User: A methionine sits just past a pair of cysteines in a loop of this target, nitrous oxide reductase from Bacteroidota.

Target: MKKLKTLKQLFIFSVAAFLLSCQAEPEKINFGEDHCDFCKMSIVDPKFGAELVSDKGRVFKFDAVECMIPFMNENKETNFEYVLVIAFDQPEELVAVDQLTFAHSESYKSPMGANIAAFRDKDKVVDNAHLMDWDKLKQKRMQKH

Starting binder: DKELKKAKIKVYKEINEVIAQYYYSRKAKGEDPEEVMEEVRELAIVFLGMIKAAKNPKDLKSRYKETMKEMLELGVADDEELKKKMREIINS

Co-folded model of the target and the binder:
């Protein structure tokens, strides 16, 4: 009967599907419960926050982009599938860094005092802020290490 | 538990301000950022342990004040503005 070979094929496909289900996915930040993986401070401000997801599925959470960048610099051999920052103009929402404009101003009281806020809509940025895209921000912040 | 969670969030916000002032004051003095950050991590871990041990909002407030008092007595902070903030917490 050919049914026995079919059962072996189904078993092999089940094992393969199990191995493929370990995919990296972003997690929501649980404000007041989650802690920064760089400075160990609690993540409590819904207008700030950041997240990295490695290609091996490990999630790292940060209280602000100013902690995420030095963490990335200390972990250059890690491949990050997702690089996400909370949009200051859409609190609690993690957004891919290539969709954000970063603004430096003393008006933005960020958790570690770098005073950088991320915006989906750059028209909401305060006057006289210094605007950067992600590549420029990362380059500027890495020069200080 | 809802009241305790709300109280913990408020205490975490105040702790974050204290730790950020601690970090900024030492960075402004030109101390090595990596050495200061390691001490920031140690402070954050101490506060986390204090908050996790709290049984109710009254216990949390008592533990929080005691932790700030011990840090002030040990000379963890030498910035006068930070010491003022810590004393306000202790006396509140």
């Amino acid at each position: 009967m050919k049914k026995l070979k079919t059962l072996k094929q189904l078993f092999i496909f089940s094992v393969a599907a199990f191995l493929l289900s370990c995919q990296a996915e972003p997690e929501k930040i649980n404000f007041g419960e989650d802690h920064c993986d760089f400075c160990k401070m609690s993540i409590v401000d819904p207008k700030f926050g950041a997240e990295l997801v490695s290609d091996k599925g490990r999630v790292f959470k940060f209280d602000a982009v100013e902690c995420m960048i030095p963490f990335m610099n200390e972990n250059k051999e890690t491949n990050f599938e997702y690089v996400l920052v909370i949009a200051f103009d859409q609190p609690e929402e993690l957004v891919a860094v290539d969709q954000l404009t970063f603004a430096h101003s003393e008006s933005y009281k960020s958790p570690m005092g770098a005073n950088i806020a991320a915006f989906r809509d750059k028209d909401k940025v305060v006057d006289n802020a210094h605007l950067m895209d992600w590549d420029k921000l990362k380059q500027k912040r890495m020069q200080k290490h | 538990d809802k009241e305790l969670k709300k109280a913990k969030i408020k205490v975490y916000k105040e702790i974050n301000e204290v730790i950020a002032q601690y970090y900024y004051s030492r960075k402004a003095k030109g101390e090595d950022p990596e050495e200061v950050m390691e001490e920031v991590r140690e402070l954050a871990i101490v506060f986390l342990g204090m908050i996790k041990a709290a049984k109710n909002p009254k216990d949390l407030k008592s533990r929080y004040k005691e932790t700030m008092k011990e840090m002030l007595e040990l000379g963890v902070a030498d910035d006068e503005e930070l010491k003022k903030k810590m004393r306000e917490i202790i006396n509140s």

How does the binder meet that loop?

Expert: With two helices. Binder Asn16, Ile19 and Ala44 lie against the methionine, the target's Met41, while binder Tyr23 reaches Met112 in another target loop. All structures and outcomes here come from computation, with no assay behind them.

User: What does Lys13→Gly do in the binder's first helix?

Expert: Computed binding goes down sharply. Lys13 rests against target Val44, and with glycine no reliable complex emerges. Losing the side chain probably costs both that contact and helix stability.

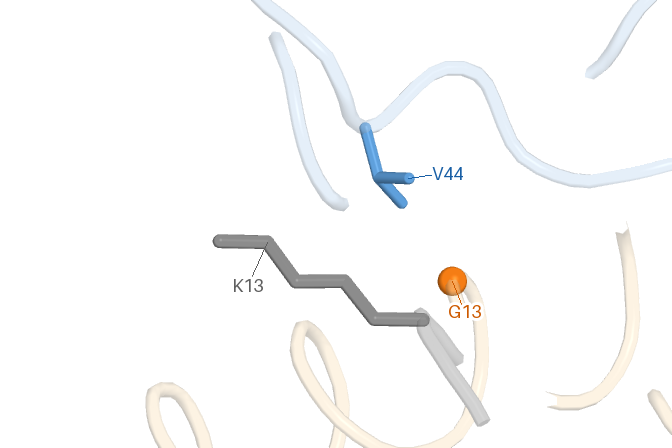
Lys13→Gly near target Val44, with the old side chain gray, the new orange and target residues blue. Only one of the repeated predictions is pictured each time, with dashes for its possible hydrogen bonds; the text follows the consensus of the predictions, so the two can differ.

User: And Val40→Ile + Arg41→Lys + Ala44→Ser, in the second helix?

Expert: A large predicted loss, with no dependable placement. Originally, binder Val40 grazes target Cys39 and Met41, Arg41 hydrogen-bonds to target Phe38's backbone, and Ala44 fits against target Lys40 and Met41. The changes look conservative, but none can be singled out.

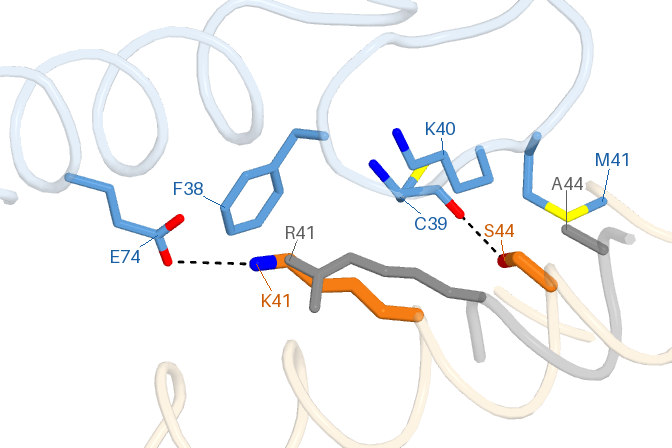
Arg41→Lys + Ala44→Ser beside target Phe38, Cys39, Lys40 and Met41.

User: What about Ile9→Lys?

Expert: It is expected to hurt badly. Ile9 only brushes target Gly32, which hardly explains why the variant finds no convincing position.

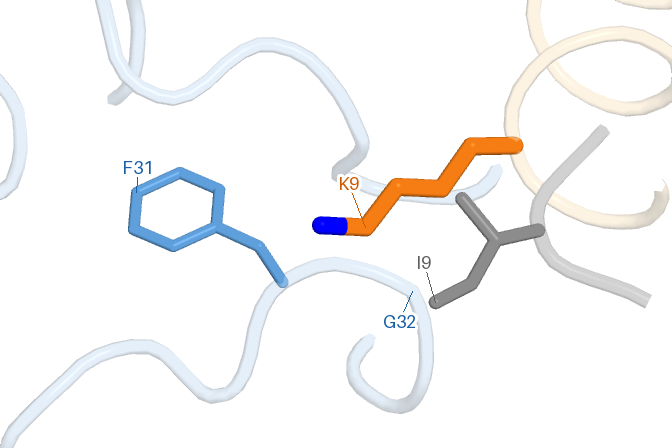
Ile9→Lys near target Phe31 and Gly32.

User: Lys13→Arg + Ala20→Lys + Ala44→Phe?

Expert: Predicted binding is far weaker, and the arrangement becomes uncertain. The original residues touch target Val44, Pro111 (faintly), and Lys40 and Met41, respectively. Phenylalanine may crowd the loop, though it is not tested alone.

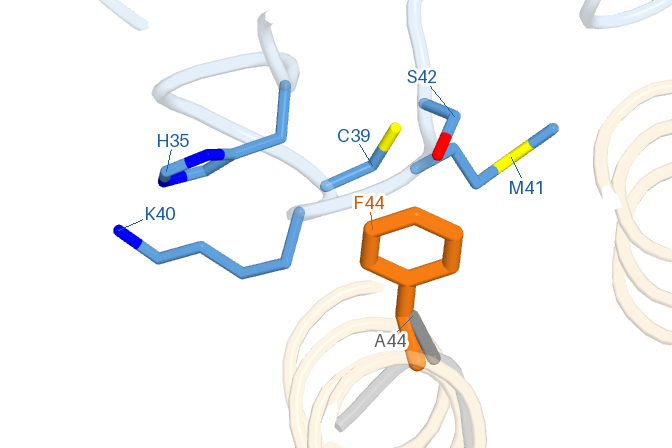
Ala44→Phe beside target Cys39, Lys40, Met41 and Ser42.

User: How does Leu48→Ser fare?

Expert: Computed binding goes up substantially, making this the working design. Leucine leans on target His35, whereas serine hydrogen-bonds to it. A small polar side chain seems to suit that spot beside the imidazole ring.

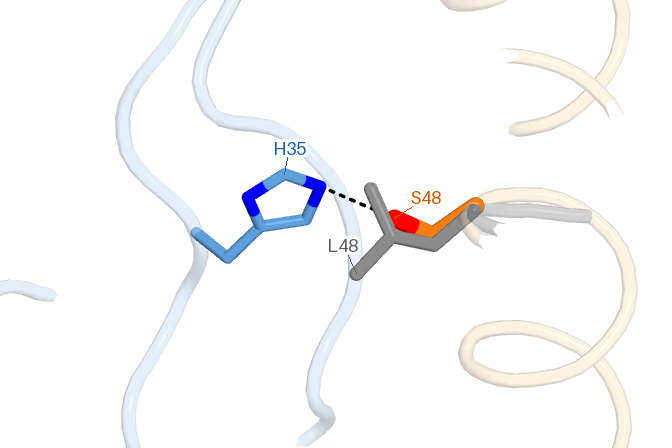
Leu48→Ser next to target His35.

User: And Ala44→Leu?

Expert: It is predicted to diminish binding greatly, leaving no trustworthy complex. Alanine's methyl nestles against target Lys40 and Met41, where there is probably no room for more.

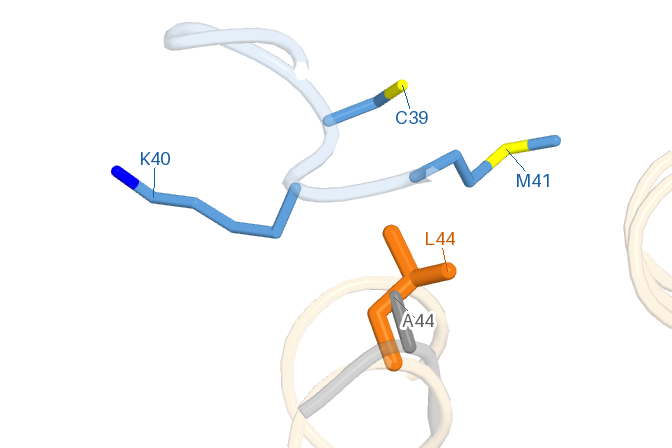
Ala44→Leu laid onto the earlier design's pose, beside target Cys39, Lys40 and Met41.

User: What does Arg41→Val do?

Expert: The predicted loss is large, and the binder no longer docks reliably. Arginine lies along target Cys39 and Lys40 while bonding to Phe38's backbone. Valine has neither its reach nor a side-chain hydrogen-bond donor.

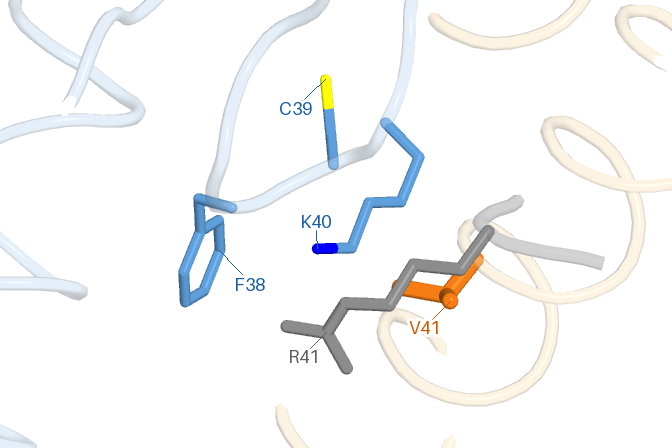
Arg41→Val by target Phe38, Cys39 and Lys40.

User: Ala20→Lys on its own?

Expert: It is predicted to boost binding, and joins the working design. Alanine scarcely reaches target Pro111; lysine lies against it and hydrogen-bonds to target Ser110's backbone. This suggests the earlier triple substitution suffered from its other changes.

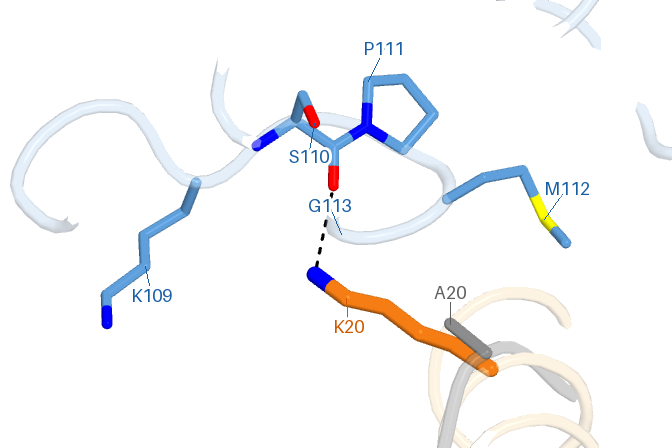
Ala20→Lys near target Ser110, Pro111 and Met112.

User: How about Arg41→Met?

Expert: Computed binding drops steeply, with no settled pose. Methionine is long enough to follow target Cys39 and Lys40 but cannot supply the bond to Phe38, so length alone appears insufficient.

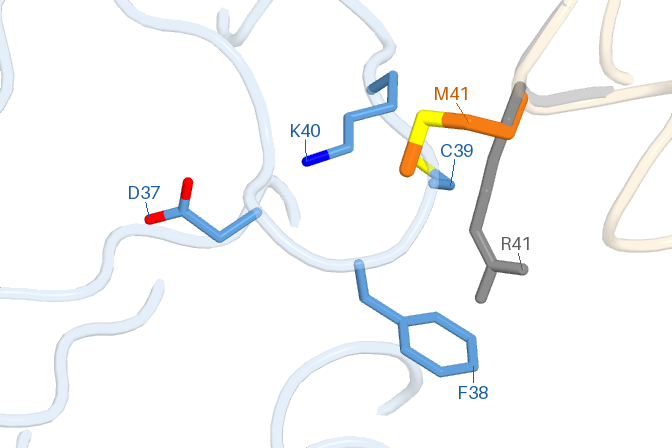
Arg41→Met laid onto the earlier design's pose, by target Phe38, Cys39 and Lys40.

User: Tyr23→Met + Tyr24→Gln + Arg41→Trp?

Expert: Together they are expected to hurt severely, and no credible complex forms. In the working design, Tyr23 contacts target Met112, Tyr24 bonds to target Gly113's backbone, and Arg41 to Phe38's. Both loops lose their usual partners, so blame cannot be assigned.

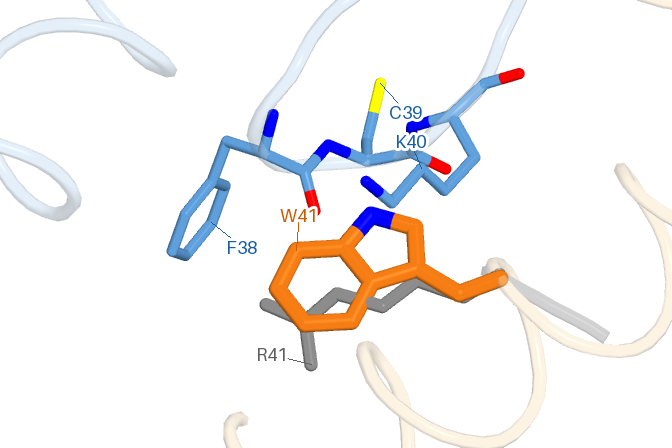
Arg41→Trp laid onto the earlier design's pose, by target Phe38, Cys39 and Lys40.

User: What happens with Tyr12→His + Met37→Val + Ser48→Gln?

Expert: Predicted binding is much weaker. His12 adds a hydrogen bond to target Ser42, but the shorter Val37 keeps only Phe38 of methionine's two target contacts, losing Cys39. Gln48 swaps the bond to target His35 for one to Lys40's backbone. Evidently, new hydrogen bonds need not offset other changes.

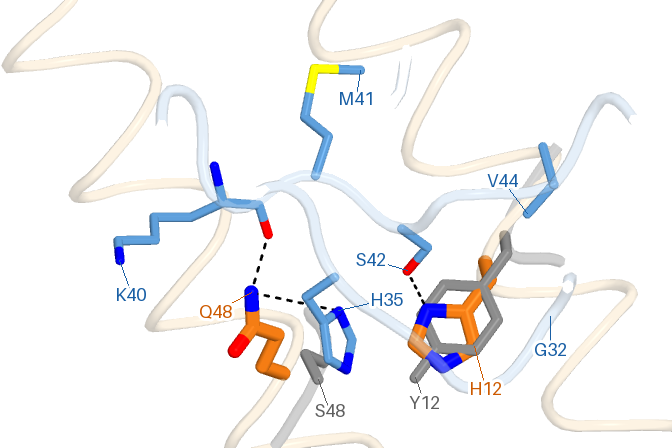
Tyr12→His + Ser48→Gln near target His35, Lys40 and Ser42.

User: And Tyr12→Leu + Glu14→Asp + Leu43→Arg?

Expert: A predicted gain, and all three enter the working design. Where tyrosine touches target Ser42, leucine also reaches Gly32 and Val44. Binder positions 14 and 43 make no lasting target contact before or after.

Elsewhere, binder Ile9 gains target Phe31, and binder Lys20 gains target Met112. Binder Lys5 trades its salt bridge with target Glu33 for a hydrogen bond to Asn30, and Ser48 loses its bond to target His35. Leucine's fit is a plausible cause, but it is not isolated.

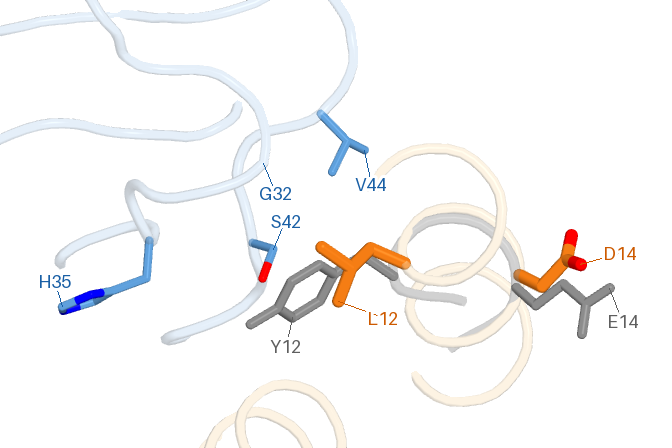
Tyr12→Leu + Glu14→Asp, shown with target Gly32, Ser42 and Val44.

User: Leu12→Ile + Tyr24→Phe + Ala44→Glu?

Expert: Computed binding goes down heavily, and the placement is unreliable. Isoleucine reshapes the contact with target Gly32, Ser42 and Val44. Phenylalanine lacks the hydroxyl for Tyr24's bond, now to target Met112's backbone, and glutamate brings bulk and charge against target Lys40 and Met41. Any could contribute.

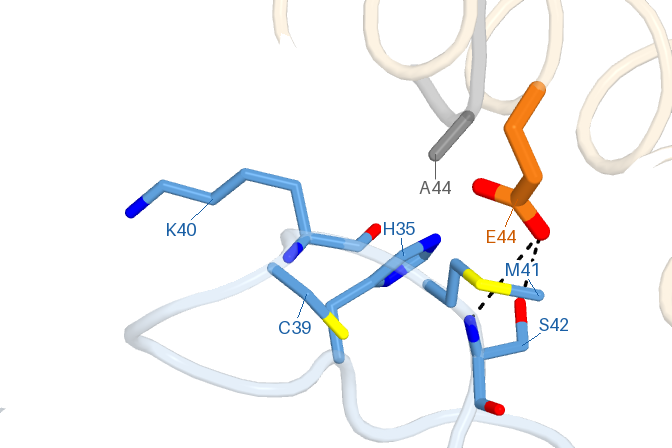
Ala44→Glu beside target Cys39, Lys40, Met41 and Ser42.

User: What about Ile9→Ser + Ile19→Val + Arg41→Ile?

Expert: A large loss is predicted. Val19 sits more firmly on target Met41, but Ser9 only skims target Phe31 and Gly32, and Ile41 keeps target Cys39 and Lys40 without bonding to Phe38. Binder Lys5 and Lys20 lose their hydrogen bonds too, suggesting a general loosening.

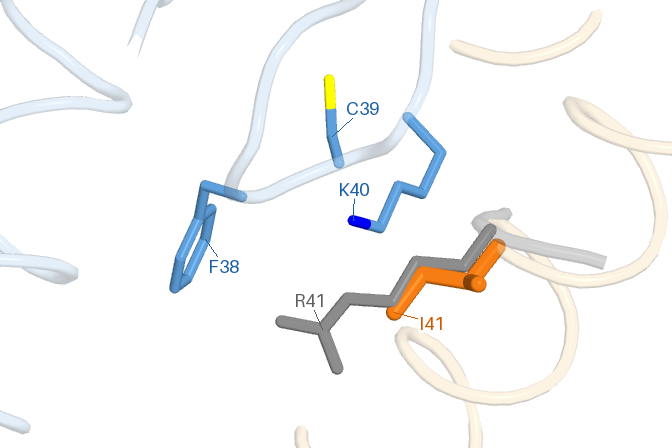
Arg41→Ile by target Phe38, Cys39 and Lys40.

User: Lys13→Val + Arg41→Gln + Ser48→Val?

Expert: These are predicted to diminish binding markedly. Val13 still touches target Val44, Gln41 preserves arginine's contacts, including the backbone bond, and position 48 stays marginal. However, binder Ile9 slips off target Phe31, and Leu12 off target Gly32 and Val44. Keeping the Phe38 bond is not enough here.

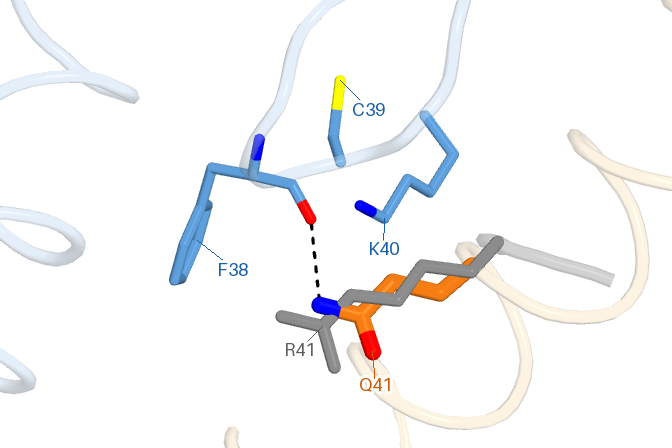
Arg41→Gln by target Phe38, Cys39 and Lys40.

User: And Val18→Ile + Arg41→Pro + Ile45→Glu?

Expert: Predicted binding is far weaker. Binder position 18 stays out of contact, and Glu45 touches target Lys40 as isoleucine does. Proline drops the bond to target Phe38 and may distort the helix. Binder Ile9, Tyr23 and Tyr24 each lose a contact as well.

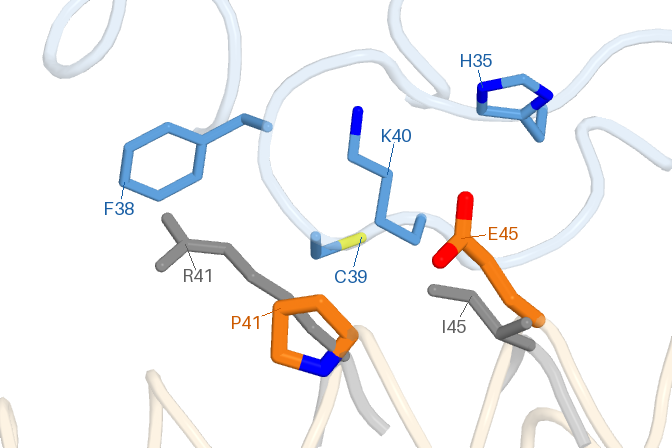
Arg41→Pro + Ile45→Glu near target Phe38, Cys39 and Lys40.

User: What does Tyr23→Thr do?

Expert: It is expected to hurt, though more moderately. Tyrosine's ring lies on target Met112, which threonine hardly reaches. Binder Lys20 shifts from Met112 to target Pro111, and Tyr24 loses its bond and packing with Met112, so the ring probably steadies this whole patch.

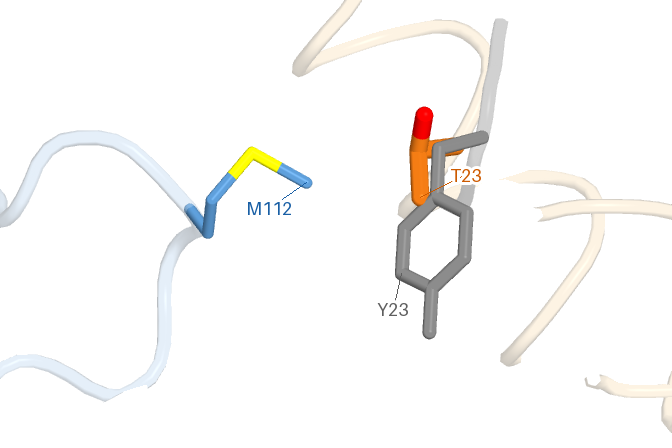
Tyr23→Thr beside target Met112.

User: Which design comes out best?

Expert: The one carrying Tyr12→Leu + Glu14→Asp + Ala20→Lys + Leu43→Arg + Leu48→Ser. Its predicted binding is far stronger than the starting binder's, with a confidently modelled interface.

Final binder: DKELKKAKIKVLKDINEVIKQYYYSRKAKGEDPEEVMEEVRERAIVFSGMIKAAKNPKDLKSRYKETMKEMLELGVADDEELKKKMREIINS

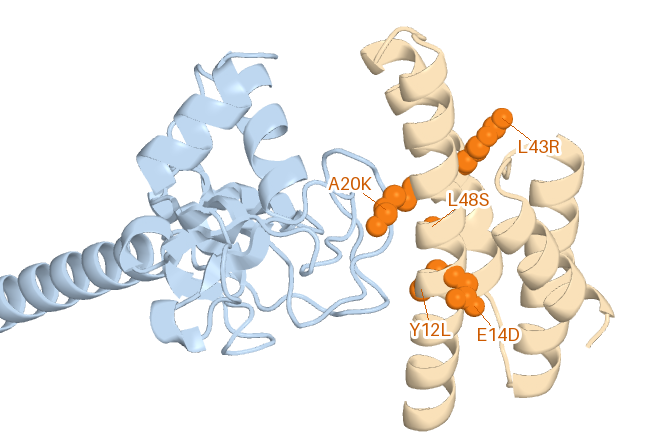
The whole final complex, with the target pale blue, the binder pale orange and side chains that differ from the start as orange spheres.

User: So what does this target want from a binder?

Expert: The predictions favor close packing and hydrogen bonds to the backbone of its loops. Along target Phe38 to Met41, they favor arginine at binder position 41 and a small alanine at 44, flanked by Met37 and Ile45. At binder 48, serine is preferred to leucine, although its bond to target His35 does not persist.

Around target Phe31, Gly32 and Val44, the favored design uses nonpolar Ile9 and Leu12 with the long Lys13. Binder Asn16 and Lys52 add hydrogen bonds to target Ser42. The target's Ser110 to Gly113 loop suits lysine at binder 20 and tyrosines at 23 and 24.

The predictions argue against replacing binder Arg41, enlarging Ala44, shrinking Tyr23, or placing glycine at 13 or lysine at 9.